# Side-chain edits in a minibinder against a CGNR zinc finger protein

A binding site made mostly of loops poses a particular chemical problem: exposed backbone groups, charged side chains and hydrophobic patches lie close together, and a partner must accommodate them all. The target here, a CGNR zinc finger domain-containing protein from *Sessilibacter corallicola*, presented such a site to a helical minibinder of 63 residues. All structures and effects described were computed by structure prediction, and no binding was measured.

Target sequence: MENQEVNFLYLANNLAVDFINTSIVDRGNEIELLEDVDDLIRWGRSAGLSVRIDVDGPCRLGSVKELRDAIRSLFSAKLDDEPAPTDALGILNQWLPKGIVEKRLEEIEGQFVMSPLYHELSVDMLLGHVATEAALLLSSSQLAKLKRCANPKCVLMFLDVSRSGKRRWCSMDLCGNRSKAATYYMNTKN

Starting binder sequence: MTPVEARADHALQETFYDAEDGDITPEQALQRMARIVEEYGDNPMAVLYGQRAMAMVREELMN

The two are predicted to dock like this:
Amino acid sequence: MENQEVNFLYLANNLAVDFINTSIVDRGNEIELLEDVDDLIRWGRSAGLSVRIDVDGPCRLGSVKELRDAIRSLFSAKLDDEPAPTDALGILNQWLPKGIVEKRLEEIEGQFVMSPLYHELSVDMLLGHVATEAALLLSSSQLAKLKRCANPKCVLMFLDVSRSGKRRWCSMDLCGNRSKAATYYMNTKN
Amino acid sequence: MTPVEARADHALQETFYDAEDGDITPEQALQRMARIVEEYGDNPMAVLYGQRAMAMVREELMN
Repeated sequence: MENQEVNFLYLANNLAVDFINTSIVDRGNEIELLEDVDDLIRWGRSAGLSVRIDVDGPCRLGSVKELRDAIRSLFSAKLDDEPAPTDALGILNQWLPKGIVEKRLEEIEGQFVMSPLYHELSVDMLLGHVATEAALLLSSSQLAKLKRCANPKCVLMFLDVSRSGKRRWCSMDLCGNRSKAATYYMNTKN
Repeated sequence: MTPVEARADHALQETFYDAEDGDITPEQALQRMARIVEEYGDNPMAVLYGQRAMAMVREELMN
């Protein structure tokens, strides 16, 4: 059986911005990179997070996409110098409690250690963590570094953390090379 | 694009901007991009990105 793997784009230097970049445009077509909850788990794991298979969670793909759209609209409002959509704020705020890291105190080899209660994220905790990262960015001075890709055919956003502050493209190879520019080509589950 | 590939791509991007602004010469940009490719030499996509970035320097900055 052939390995089916969707190639995500981890080019934004921020987890919440990488999350909204799971919906892209390729050659004029909208491309959904999250076809099911297993794709979300793989996205979180490839971003470096410990995410467990959530066999008992009520998380639905529709809720995942709703949060993604809310975060995107909040970032877009900032980029367009518009008021935050109240519905999007409401949706983000509903997820923030799932991002709270419950802790416990342990004694290990005679030393007290404060550690997370859970060492792996459920799907709901992953979404709460992403919502928290979005809220942290939106409420920080780093928000000024948020940019859209300068390629007019590209919808990606990124946080420009470069020393020069001159980053124009989500990726030089995908959007900067005019003679061979290509939107990233993803392996899909076909 | 993996995080490793993105880091290589971003370093190439920064080098291109430095040459475009005249902070370094196009020849210096090619040398830096070759070093970036060498740093990421175990990653075939990062090597490809570097080759394309160096071609872009030659086409757009060296006439």

In the starting model, the binder's N-terminus met the target's loop around Phe8 to Leu11. Binder helix 1 ran along the target segment from Ser164 to Asp173, and helix 3 contacted the target around Met172 and Asp173. Each variant carried one edit and was compared with the incumbent, the best design up to that point.

## Q13L

With Q13L, in helix 1, predicted affinity fell sharply. Binder Gln13 had hydrogen-bonded to the backbone of target Trp169 and packed against Trp169 and Met172. Leucine touched target Arg167 and Met172 but had no polar group to offer the backbone, and binder Glu14 also lost its bond to the backbone of target Ser164. Hydrophobic contact apparently could not replace the amide.

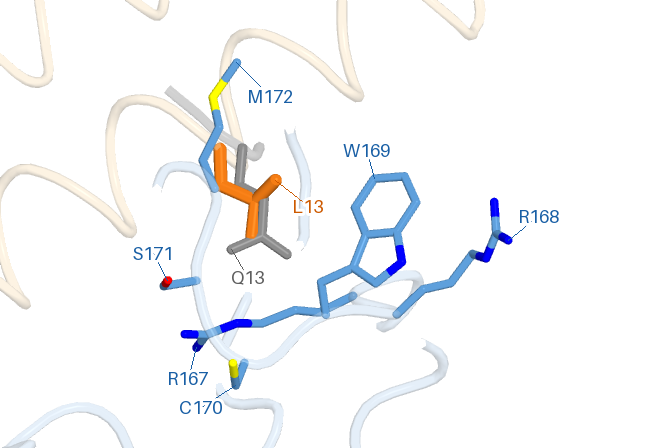
Q13L beside target Arg167, Trp169 and Met172, with the old side chain in gray, the new one in orange and target residues in blue. Dashes in these pictures mark polar contacts in a single prediction; only those that persist from model to model count as bonds in the text.

## Q13Y

The Q13Y variant was expected to be a much weaker binder. Tyrosine bonded to the backbone of target Arg168 as well as Trp169, and packed against Arg167, Trp169, Ser171 and Met172. However, binder Asp9 lost its hydrogen bond to target Ser171, and binder Tyr17 lost its contacts with Arg167 and the Arg168 backbone. The large ring probably made its contacts at its neighbors' expense.

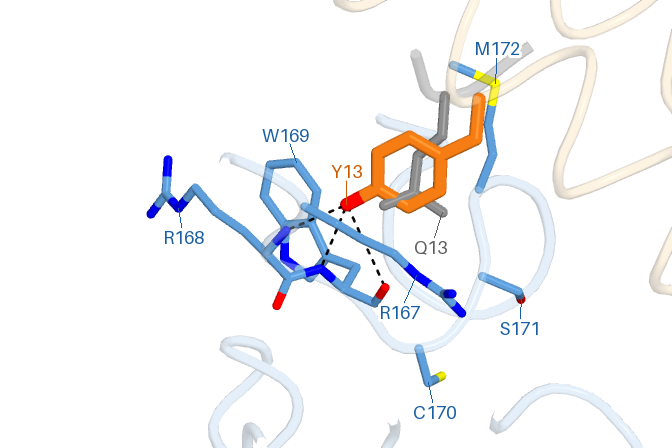
Q13Y with target residues Arg167 to Met172.

## Y49W

The predicted effect of Y49W, in helix 3, was negative. Binder Tyr49 had rested against target Asp173; tryptophan kept that contact and added a hydrogen bond. Binder Met1, meanwhile, lost its packing on target Leu174, suggesting that the larger ring disturbed the seating of the N-terminus.

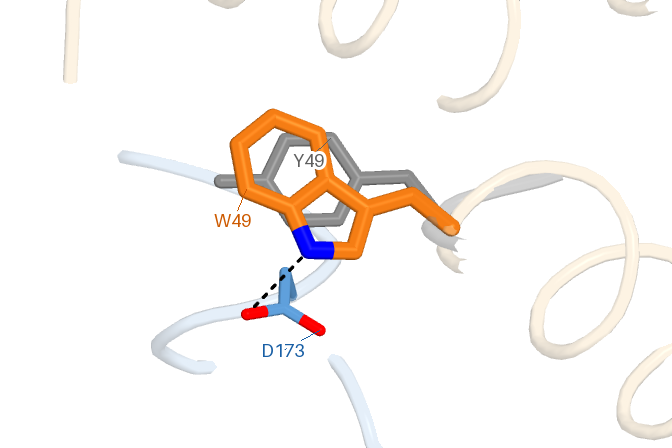
Y49W beside target Asp173.

## E20I

E20I was expected to reduce affinity greatly. Binder Glu20, in helix 1, had formed a salt bridge with target Arg168, which an uncharged isoleucine cannot do. The variant could not be placed reliably on the target, so loss of the charge pair was a plausible cause that no structure confirmed.

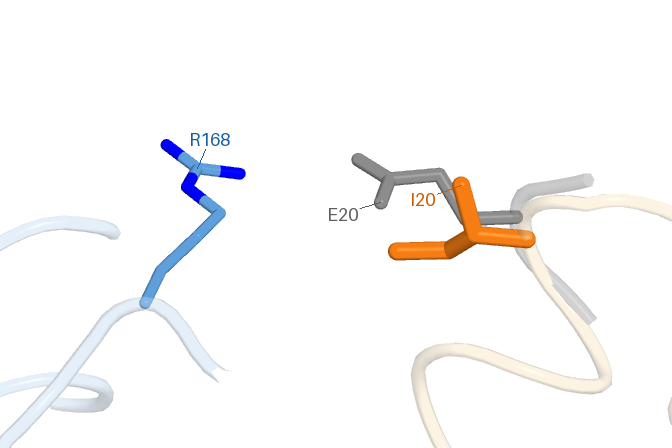
E20I and target Arg168.

## H10Q

Predicted affinity rose with H10Q, and this variant became the incumbent. Binder His10, in helix 1, had bonded to target Arg167 and the Leu11 backbone while packing on both residues. Glutamine retained the backbone bond and the packing on Arg167, gave up the other contacts, and gained a hydrogen bond to target Asn13. A flexible amide, able to donate and accept at once, may have fitted these polar groups better than a rigid ring.

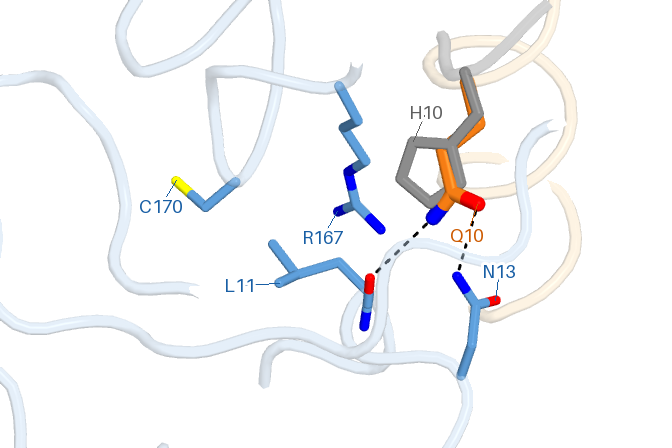
H10Q among target Leu11, Asn13, Arg167 and Cys170.

## D23W

Introducing D23W into the loop after helix 1 lowered predicted affinity. Binder Asp23 had only grazed target Lys166, and tryptophan found no consistent partner. Binder Phe16 also lost contact with target Trp169. Trading a negative charge near a lysine for an unused hydrophobic ring may have been the cost.

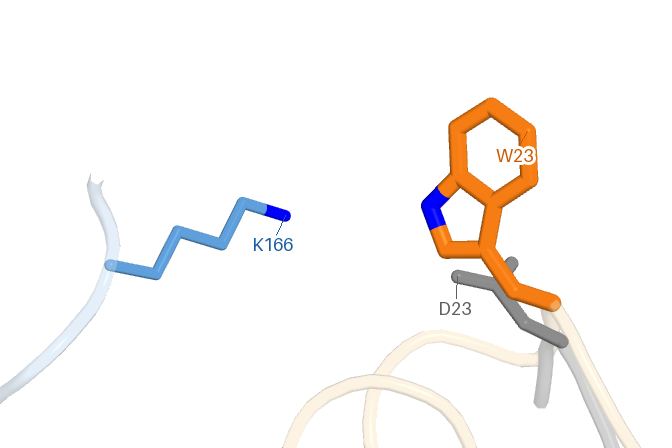
D23W and target Lys166.

## P3H

P3H left predicted affinity essentially unchanged and was not kept. Binder Pro3, early in helix 1, had packed against target Tyr10. Histidine did the same and also reached target Ala47, to no evident benefit. Either ring seemed adequate against the tyrosine.

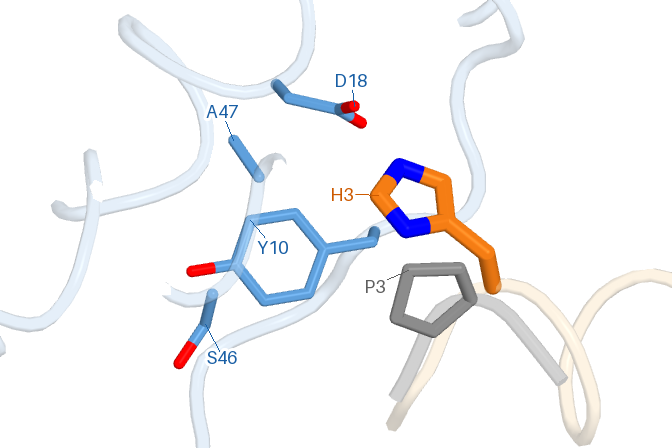
P3H with target Tyr10, Asp18, Ser46 and Ala47.

## F16Y

The predicted effect of F16Y, in helix 1, was neutral, and the incumbent stayed. Both rings packed against target Trp169 and Met172. The added hydroxyl formed no hydrogen bond to the target, consistent with a position that mainly supplied hydrophobic surface.

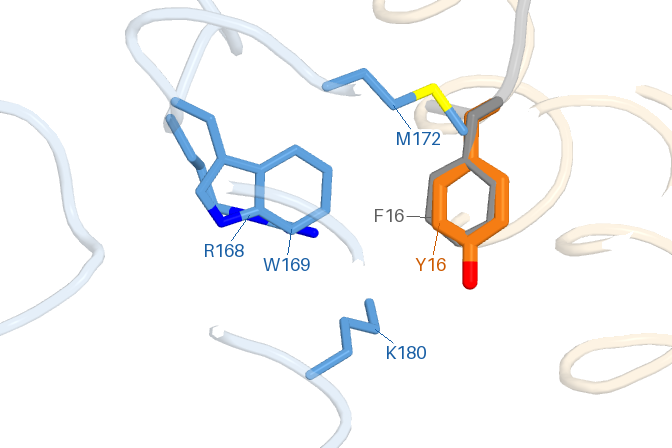
F16Y with target Arg168, Trp169, Met172 and Lys180.

## Q13D

Q13D caused a large fall in predicted affinity. Aspartate lost the glutamine's bond to the backbone of target Trp169, instead bonding to the Met172 backbone and forming a salt bridge with Arg178. The binder shifted on the target, and its Asp9 lost packing on Ser171 and a bond to the Met172 backbone. Despite some new packing elsewhere, the short, charged side chain appeared to favor a poorer arrangement.

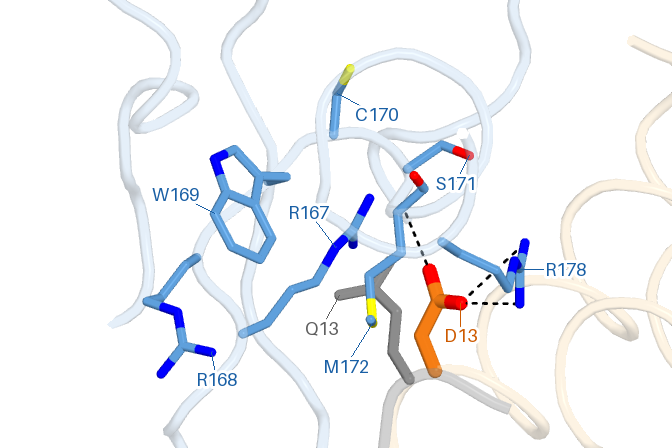
Q13D with target Arg167 to Met172 and Arg178.

## D21E

The D21E variant was expected to bind about as strongly as the incumbent and was not adopted. Binder Asp21, in helix 1, had packed against target Lys166 and formed a salt bridge with it. The longer glutamate kept only the packing, suggesting that this exact pairing was dispensable, at least while the charge remained.

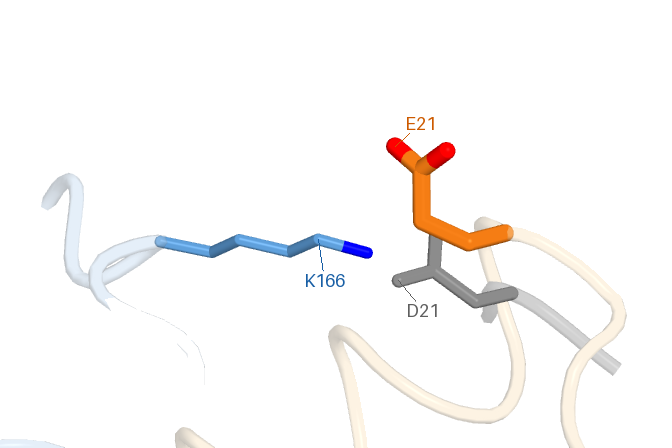
D21E beside target Lys166.

## Y49W with Gln10 present

Made on the H10Q incumbent, Y49W was again expected to give a weaker binder. Tryptophan once more added a hydrogen bond to target Asp173. Binder Met1 lost contact with target Ser171 and Leu174, and binder Asp9 lost its bond to the Asp173 backbone. In both backgrounds, a local gain came with losses elsewhere.

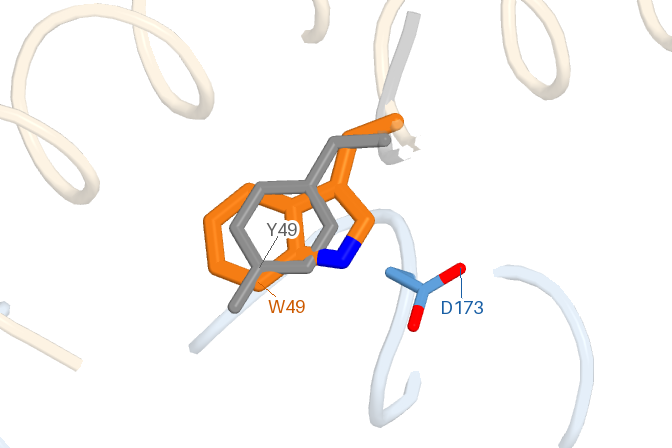
Y49W and target Asp173.

## P3D

Predicted affinity fell with P3D. Aspartate hardly reached target Tyr10, on which the proline had packed, and binder Phe16 lost contact with target Trp169. Since histidine had been tolerated, the likely requirement was a surface to lay against the tyrosine, which a small carboxylate supplies poorly.

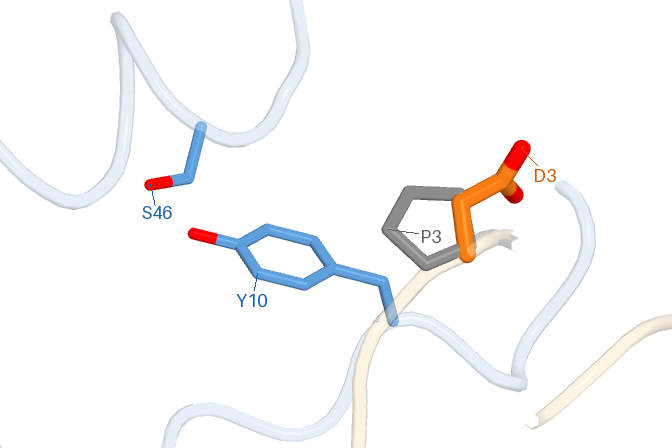
P3D with target Tyr10 and Ser46.

## D9H

For D9H, in helix 1, the predicted effect was strongly negative. Binder Asp9 had hydrogen-bonded to target Ser171 and to the backbone of Met172 and Asp173. A compact carboxylate can accept bonds from several adjacent donors, an arrangement histidine would struggle to reproduce. This remained an inference, as the variant yielded no dependable model of the complex.

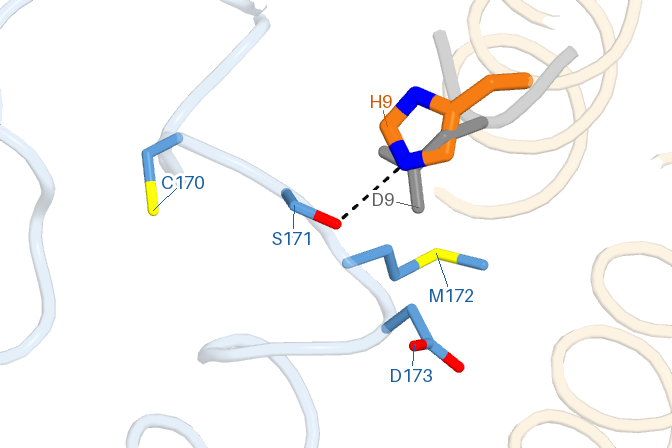
D9H with target Cys170, Ser171, Met172 and Asp173.

## Y49R

Y49R was expected to reduce affinity substantially. Like tyrosine, arginine packed against target Asp173, but it formed no salt bridge despite the opposite charges. Binder Met1 lost contact with target Ser171 and Leu174, and binder Phe16 with target Trp169. Binder Arg52 already paired with Asp173, so another positive charge may have had little to gain. As with tryptophan, the edit seemed to unsettle the N-terminus.

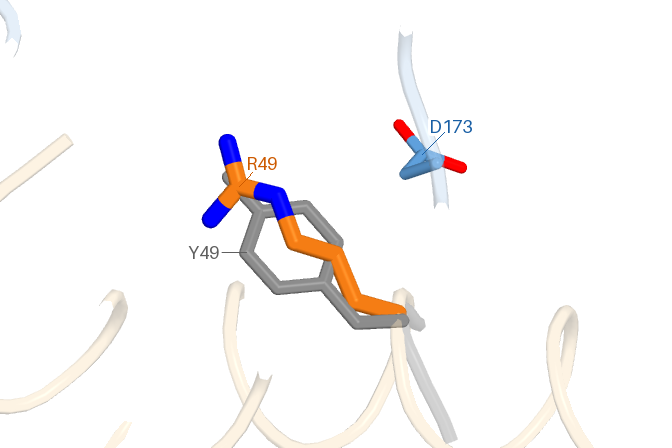
Y49R beside target Asp173.

## M1R

The N-terminal edit M1R was expected to make a far weaker binder. Binder Met1 had formed backbone-to-backbone hydrogen bonds with target Phe8 and Tyr10 and packed against Leu11, Ser171 and Leu174. With arginine, the binder's placement became uncertain. A charged group was presumably unwelcome between the leucines.

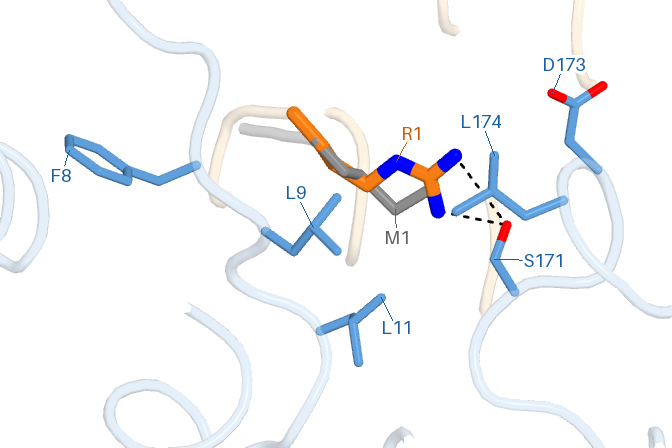
M1R with target Phe8, Leu9, Leu11, Ser171, Asp173 and Leu174.

## E20F

With E20F, predicted affinity dropped steeply. Phenylalanine gave up the salt bridge to target Arg168 and packed against target Tyr185 instead. Contacts along helix 1 rearranged: binder Gln13 gained a bond to the Arg168 backbone and binder Tyr17 one to Trp169, but Tyr17 lost its packing on Lys166 and Arg167. Together with E20I, this pointed to the charge pair as important.

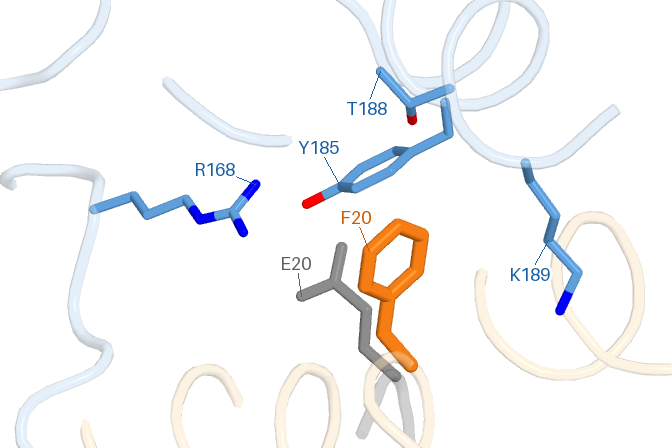
E20F with target Arg168, Tyr185, Thr188 and Lys189.

## Q13Y with Gln10 present

On the H10Q incumbent, the predicted effect of Q13Y was again strongly negative. Tyrosine made the same extensive contacts as before. Binder Asp9 again lost its bond to target Ser171, while binder Phe16 and Tyr17 lost packing on target Trp169 and Arg167, respectively. Crowding remained the likeliest explanation.

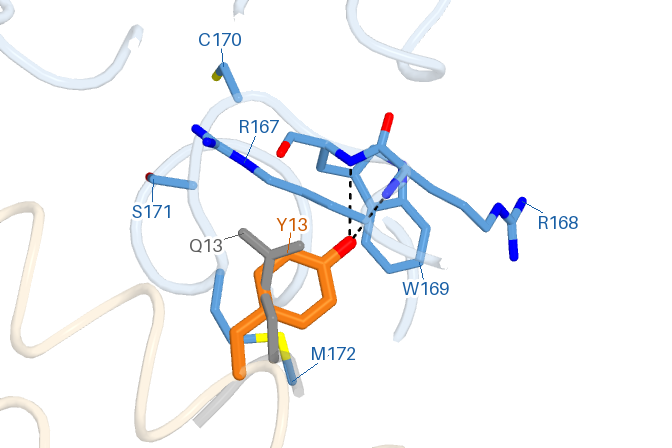
Q13Y beside target Arg167, Arg168, Trp169, Ser171 and Met172.

## Y17L

Y17L, in helix 1, was expected to enhance affinity, and the variant replaced the incumbent. Binder Tyr17 had packed along target Lys166 to Trp169 and bonded to the Arg168 backbone. Leucine kept the packing on Lys166, Arg168 and Trp169, and binder Gln13 took over the backbone bond, although binder Met1 lost contact with target Ser171. The smaller side chain may have made room for glutamine while still covering the nonpolar parts of these target residues. The new Gln13 bond had also appeared with E20F, so it alone did not ensure a gain.

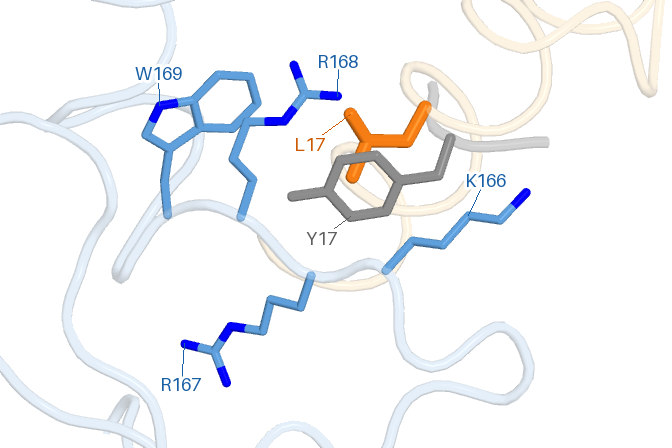
Y17L with target Lys166, Arg167, Arg168 and Trp169.

## The resulting design

The best design combined H10Q and Y17L. It had a confidently modelled interface and was expected to be a much stronger binder than the starting design.

Final binder sequence: MTPVEARADQALQETFLDAEDGDITPEQALQRMARIVEEYGDNPMAVLYGQRAMAMVREELMN

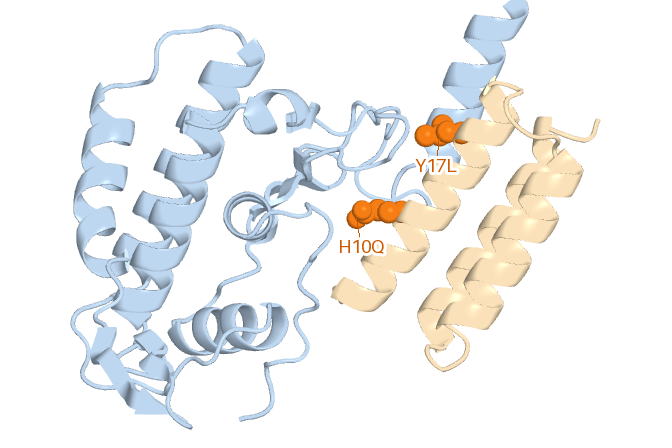
The final complex, with the target in pale blue, the binder in pale orange and the side chains that differ from the start as orange spheres.

## What the predictions favor against this target

The predictions favored precisely sized polar side chains along the target's exposed backbone: binder Asp9 at target Ser171 to Asp173, Gln13 at Arg168 and Trp169, and Gln10 between Leu11 and Asn13. They also favored a negative charge at binder position 20, opposite target Arg168. Either acidic residue served at position 21, near target Lys166.

Around these polar contacts, the preferred packing came from binder Met1 against target Leu11 and Leu174, proline or histidine at position 3 against Tyr10, phenylalanine or tyrosine at 16 against Met172, leucine at 17 against Lys166, Arg168 and Trp169, and tyrosine at 49 against Asp173. Binder Arg52 and Met56 also lay in the interface but were not varied.

The predictions disfavored every replacement tried at binder positions 1, 9, 13, 20 and 49, as well as aspartate at 3 and tryptophan at 23. Added bulk or a new local bond was a poor guide to predicted affinity when it displaced the contacts of neighboring residues.